Q: The target is the head-tail connector protein of Clostridium perfringens: MKDLNIEFVKQYLKVDFPDDDLLIDTIIKGTKSYIISYTGLKKDEVDKIEELKFAALLLIEQMYSNRSALVETDKINFALTTILDMHARNNL

The starting design is a 68-residue minibinder: MSEREKNIERLFAAVGAELRKKREEEVEKVLKEAKSEKEAERELERIKRSFERAFETLARLKEKALAQ

Modelled complex:
Amino acid sequence: MKDLNIEFVKQYLKVDFPDDDLLIDTIIKGTKSYIISYTGLKKDEVDKIEELKFAALLLIEQMYSNRSALVETDKINFALTTILDMHARNNL
Amino acid sequence: MSEREKNIERLFAAVGAELRKKREEEVEKVLKEAKSEKEAERELERIKRSFERAFETLARLKEKALAQ
Repeated sequence: MKDLNIEFVKQYLKVDFPDDDLLIDTIIKGTKSYIISYTGLKKDEVDKIEELKFAALLLIEQMYSNRSALVETDKINFALTTILDMHARNNL
Repeated sequence: MSEREKNIERLFAAVGAELRKKREEEVEKVLKEAKSEKEAERELERIKRSFERAFETLARLKEKALAQ
């Protein structure tokens, strides 16, 4: 997840204006914090797992854009939960 | 509350905490660096308005997520 910067995320969301930059940056940081909390992994461990970058992008899109939530919500939520649970530390 | 709704609450709470942290940092910077009382008041009002907008947008996004 170390590549998950605002410029990359804005391109993914197709946002080409600055008005939501504060919110988007905050969403990125909060989503990373959520994934760390969910998995129980350390930040450097999360940063090395490429699949968690994909999980983060799904979460960010669902939060910021309602379009993916309208189309395939159950499948996206299953994929998201599967990725997060695969990497979660069970003893925590 | 369902597990989906609990996860939505936790996600948006994490984002809200980061937004509050950023606001506190910007307020602290203004109080530390302002050259006059008038400059400080102007900058604090700017911070208040910009973060109010961000929190309002976040609340609308959360409501939309919960409605799904």

Where do they meet?

A: All structures and binding outcomes here come from computation, not from experiment. The binder's two helices cover a mostly helical site. On helix 1, Arg10 and Leu11 lie against target Tyr34, while Leu11, Phe12 and Val15 gather around target Met63. Binder Ala14, Val15, Glu18 and Leu19 follow the target's surface from Gly30 back to Leu22. On helix 2, Phe51 meets target Leu22, Thr57 and Leu58 meet target Leu23, and Leu61, Lys64 and Gln68 reach target Met63, Asn66 and Ala69, respectively.

Q: Call the best design so far the template. What does phenylalanine in place of its Ala54 do?

A: Predicted binding is greatly reduced. Ala54 only grazes target Leu22 and Leu23, and the variant cannot be placed reliably on the target. The gap may be too small for a ring.

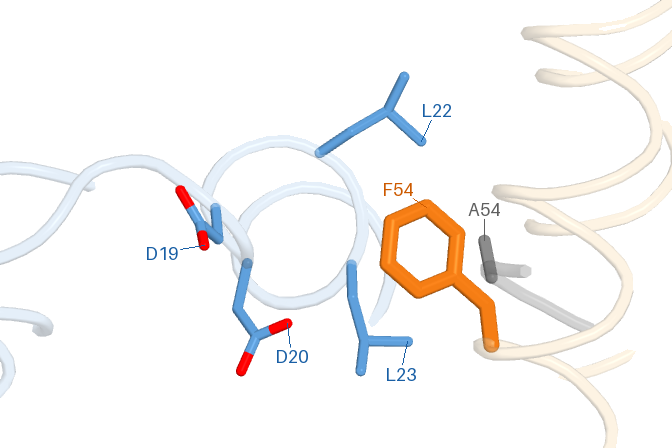
Phenylalanine in place of Ala54 near target Leu22 and Leu23, with the old side chain gray, the new one orange and target residues blue. Here and below, any dashes link polar atoms that lie close in one sampled model; the description keeps to bonds found in a majority of the models.

Q: What about glutamate in place of Phe51, with tyrosine in place of Gln68?

A: The calculation strongly disfavors the pair and finds no dependable binding arrangement. Trading the ring that covers target Leu22 for a charge could be costly, but so could enlarging the residue beside target Ala69.

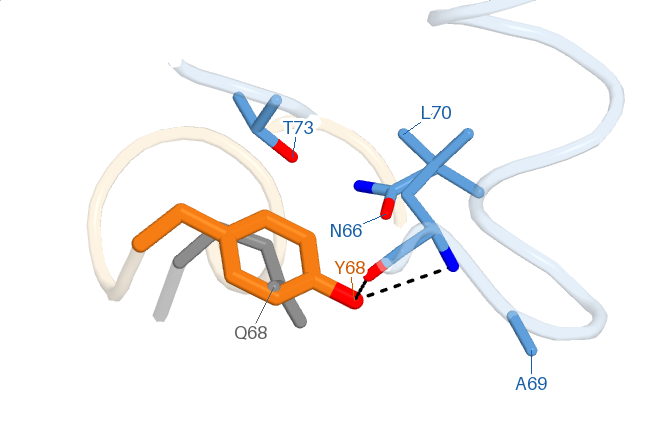
Tyrosine in place of Gln68, with target Asn66, Ala69, Leu70 and Thr73.

Q: And arginine in place of both Glu18 and Ser50?

A: Computed binding goes down. Arg18 keeps target Lys29 but trades Gly30 for Thr26. Arg50 rests on target Leu22, which serine hardly reaches, and binder Arg53 forms a salt bridge with target Asp19. However, binder Lys22 comes near the like charge of target Lys29, and helix 1 loses contacts with target Gly30 and Tyr34, which may outweigh the gains.

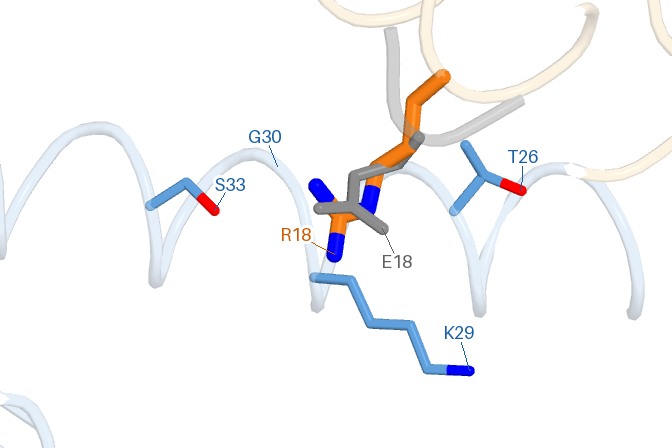
Arginine in place of Glu18, with target Thr26, Lys29, Gly30 and Ser33.

Q: How does leucine in place of Arg10 fare, with glycine in place of Ala14?

A: This variant is expected to be a weaker binder. Neither new residue keeps a steady hold on target Tyr34 or Gly30, and binder Val15 also leaves Gly30. Leucine's shorter reach and glycine's flexibility could both contribute.

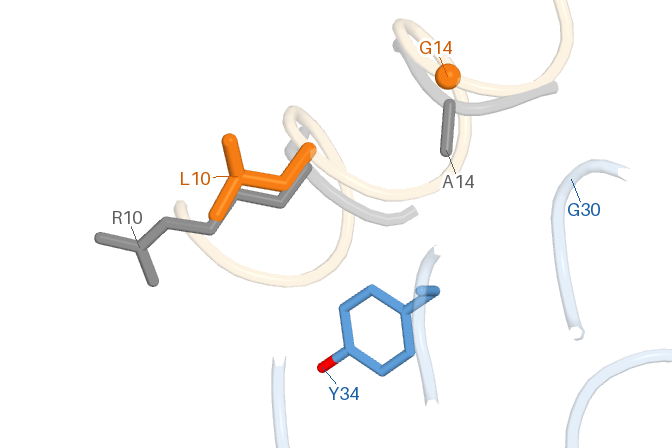
Leucine in place of Arg10 and glycine in place of Ala14, with target Gly30 and Tyr34.

Q: Asparagine in place of Leu61?

A: Predicted binding is reduced. Leucine lies against target Met63, whereas asparagine hydrogen bonds to the backbone of target Met63 and Tyr64. Those bonds apparently do not repay the lost nonpolar contact and the cost of taking an amide out of water.

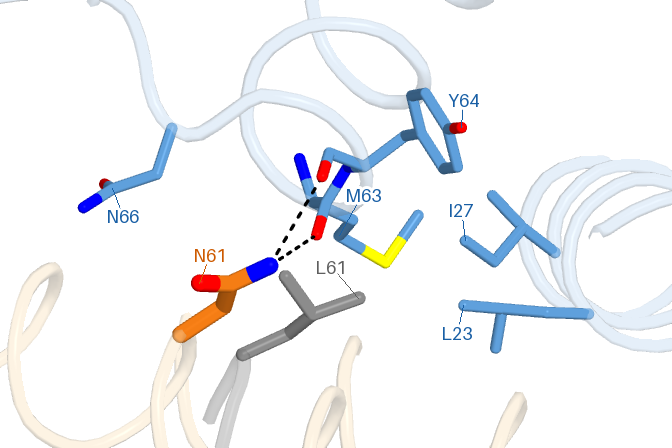
Asparagine in place of Leu61, near target Met63 and Tyr64.

Q: What happens with lysine in place of Glu18 and glutamate in place of Ser50?

A: Computed binding goes up, and this becomes the template. Lys18 stays against target Lys29 and exchanges the Gly30 contact for a hydrogen bond to target Ser33. Glu50 settles on target Leu22 and binder Arg53 meets target Asp19, although binder Leu61 leaves target Met63. Either substitution could be responsible.

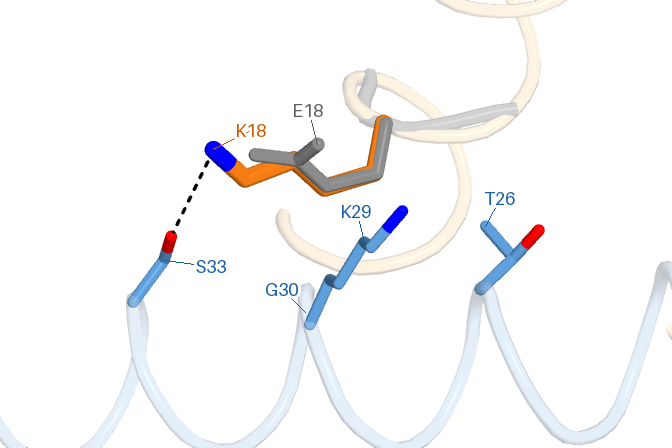
Lysine in place of Glu18, with target Thr26, Lys29, Gly30 and Ser33.

Q: And arginine in place of Lys64, with methionine in place of Ala65?

A: That variant is expected to be a much weaker binder. In the template, Lys64 just brushes target Asn66 and Ala65 has no lasting contact. Now the binder sits differently, with Arg64 against target Tyr12 and salt-bridged to target Glu61, and Met65 on target Phe54.

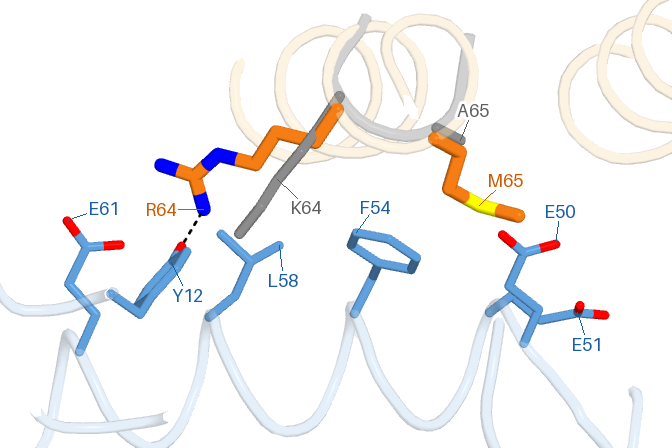
Arginine in place of Lys64 and methionine in place of Ala65 near target Tyr12, Phe54 and Glu61, with the old binder overlaid on the new pose.

Q: What about arginine in place of Lys64 alone?

A: It is favored by the calculation and joins the template. Arg64 lies against target Asn66 and hydrogen bonds to the backbone of target Met63 and Tyr64. Its broad guanidinium group probably spans neighboring carbonyls better than lysine's amine. The preceding setback therefore depends on adding Met65 in that setting.

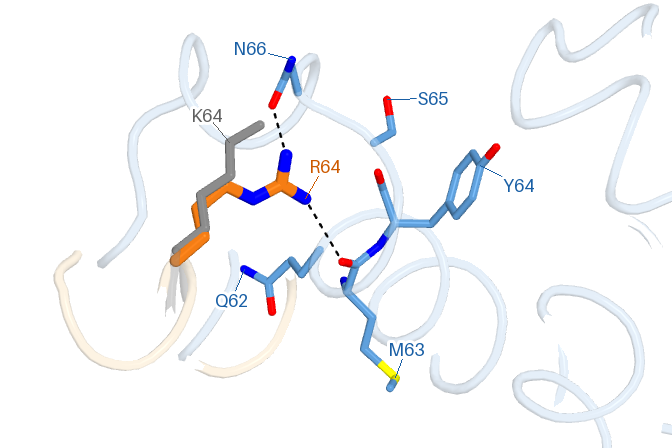
Arginine in place of Lys64, with target Gln62 through Asn66.

Q: Methionine in place of both Leu61 and Ala65?

A: Computed binding drops steeply. The template's Leu61 touches target Tyr64, but the variant adopts another placement, with both methionines against target Tyr12 and Phe54. These flexible nonpolar chains may suit a competing patch.

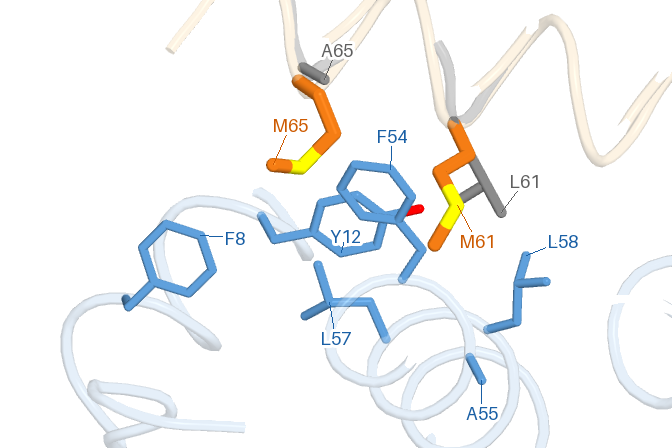
Methionine in place of Leu61 and Ala65 near target Tyr12, Phe54, Leu57 and Leu58, with the old binder overlaid on the new pose.

Q: What does tyrosine in place of Arg10 do?

A: It is heavily disfavored by the calculation. Both side chains touch target Tyr34, so that contact does not explain it. Despite new contacts, including with target Leu59 and Thr73, binder Ala14 and Val15 leave target Gly30, and Arg64 loses its bond to target Met63. The rigid ring may shift the binder's seating.

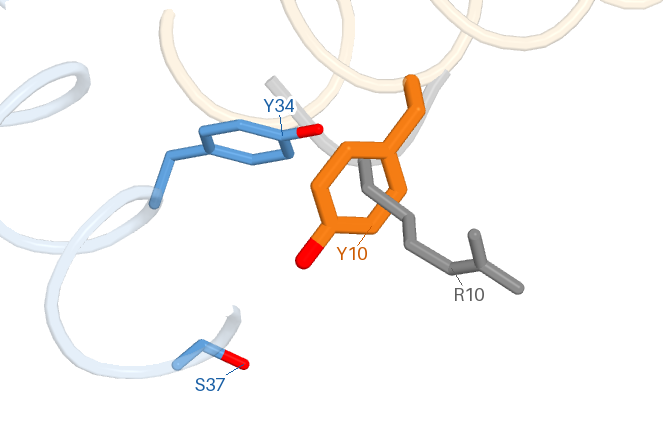
Tyrosine in place of Arg10, with target Tyr34 and Ser37.

Q: Aspartate in place of Lys18, with phenylalanine in place of Leu58?

A: Predicted binding is sharply reduced. The short Asp18 scarcely reaches target Lys29, while Phe58 keeps leucine's contact with target Leu23. Binder Lys22 gains a salt bridge to target Asp25, but helix 1 again loses contacts with target Gly30 and Tyr34. The two substitutions' effects cannot be separated.

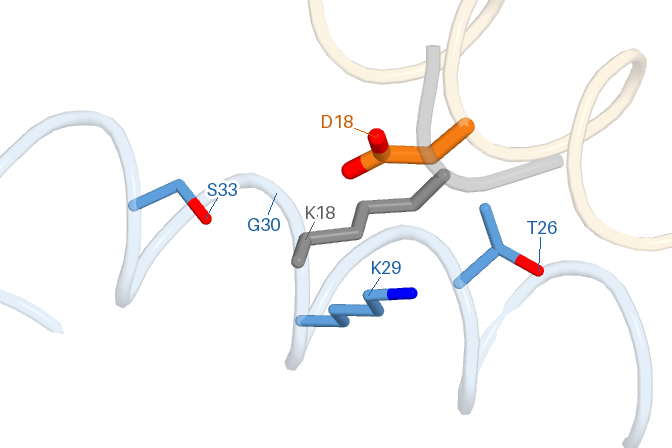
Aspartate in place of Lys18, with target Thr26, Lys29, Gly30 and Ser33.

Q: And aspartate in place of Thr57?

A: A far weaker binder is expected. Thr57 rests on target Leu23, whereas Asp57 hydrogen bonds to target Asn77 in a different arrangement. A carboxylate is probably poorly tolerated against that leucine.

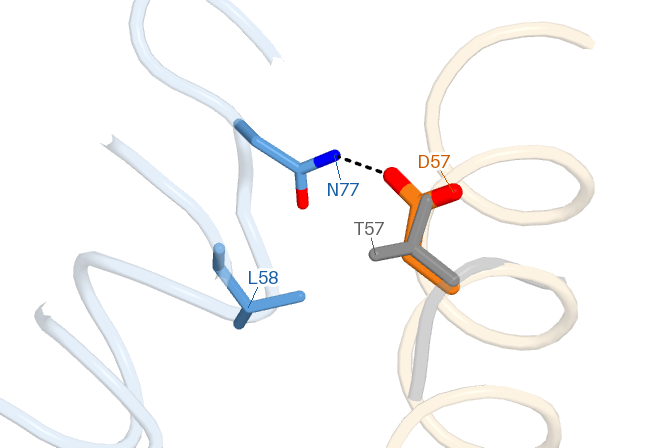
Aspartate in place of Thr57 near target Leu58 and Asn77, with the old binder overlaid on the new pose.

Q: How about methionine in place of both Lys22 and Leu61?

A: Computed binding goes down greatly. In the template, Lys22 skims target Leu22 and Leu61 meets target Tyr64. The variant has no trustworthy placement, so its contacts cannot explain the result.

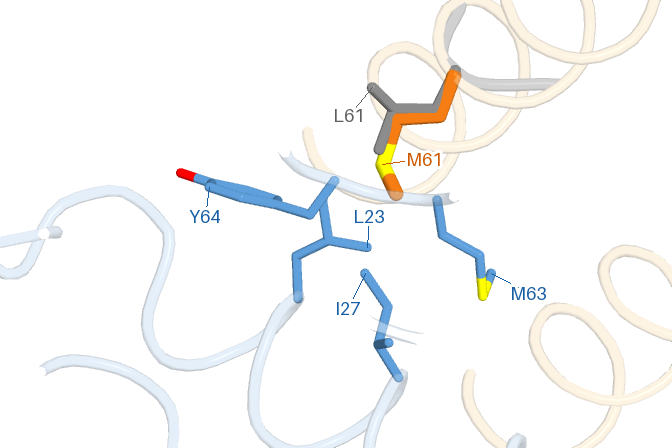
Methionine in place of Leu61 near target Met63 and Tyr64, with the variant overlaid on the template's pose.

Q: Glutamine in place of Asn7, with lysine in place of Arg64?

A: The pair is strongly disfavored by the calculation. Binder position 7 stays at the fringe of target Tyr34. Lys64 still touches target Asn66 but lacks arginine's backbone hydrogen bonds. That fits the earlier gain from arginine alone, though glutamine may also matter.

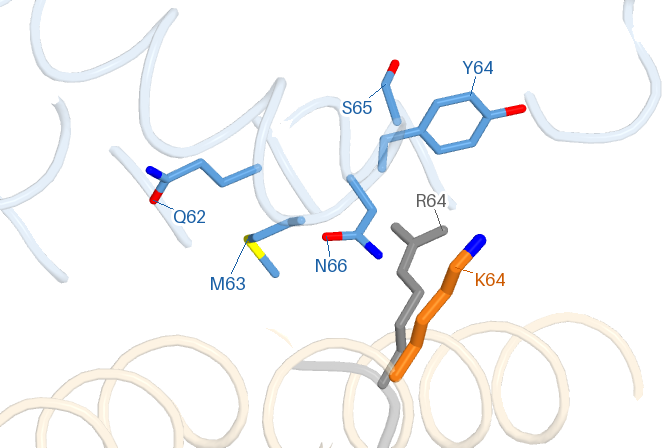
Lysine in place of Arg64, with target Gln62 through Asn66.

Q: What about glutamate in place of Lys18, with methionine in place of Ala65?

A: Predicted binding is improved, and both enter the template. Glu18, like lysine, lies against target Lys29, now with a complementary charge. Met65 reaches target Gln62 and Met63, which alanine does not. Binder Ala14 gains target Tyr34, while Leu61 leaves target Tyr64. Since Met65 also appears in two variants that dock differently, its value seems to depend on the surrounding sequence.

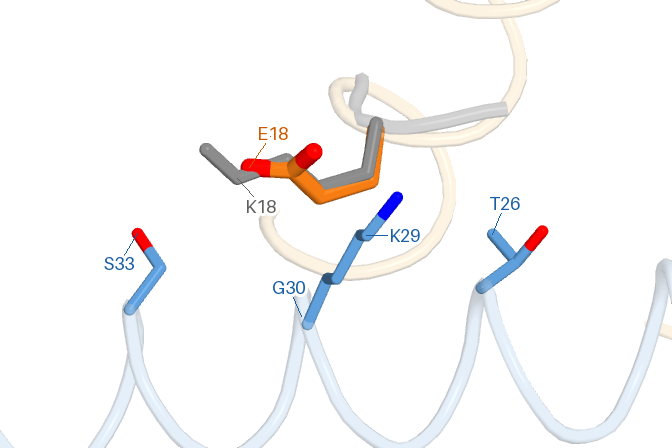
Glutamate in place of Lys18, with target Thr26, Lys29, Gly30 and Ser33.

Q: And glycine in place of Ala14 by itself?

A: Computed binding falls. Alanine's methyl fits against target Gly30 and Tyr34, while glycine only grazes Gly30. Binder Val15 also loses target Met63, although Leu61 regains target Tyr64. The methyl probably fills the space over the target's glycine and steadies the helix.

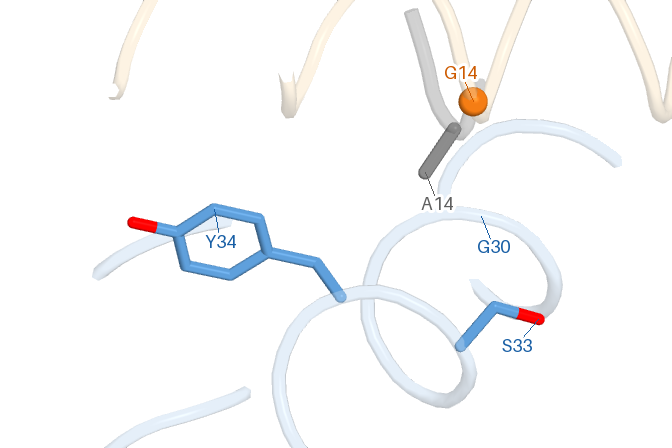
Glycine in place of Ala14, with target Gly30, Ser33 and Tyr34.

Q: Which design comes out best overall?

A: The one with glutamate in place of Ser50, arginine in place of Lys64 and methionine in place of Ala65, with position 18 back at glutamate. Its interface is modelled with confidence, and its predicted binding is much improved over the start.

Its sequence is: MSEREKNIERLFAAVGAELRKKREEEVEKVLKEAKSEKEAERELERIKREFERAFETLARLKERMLAQ

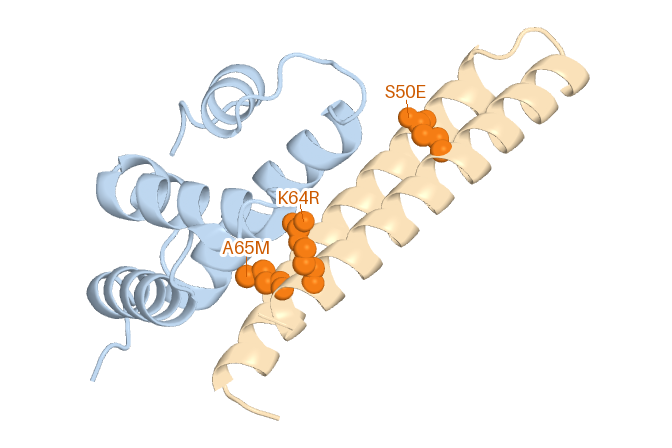
The final complex, with the target pale blue, the binder pale orange and side chains that differ from the start as orange spheres.

Q: What does this target want from a binder?

A: The predictions favor a largely nonpolar face: binder Leu11, Phe12 and Val15 around target Met63, Leu19 and Phe51 on target Leu22, and Thr57 and Leu58 on target Leu23. Single substitutions support alanine over glycine at binder position 14, arginine over tyrosine at 10, leucine over asparagine at 61, and arginine over lysine at 64, where it bonds to the target backbone from Met63 to Ser65 and to Asn66. Binder Glu18, Glu50 and Met65 are favored only as parts of combinations.

The predictions argue against a bulky ring at binder position 54, a negative charge at 57, and changes that pull Ala14 and Val15 off target Gly30. Both variants with methionine at 61 are also disfavored, though neither isolates it.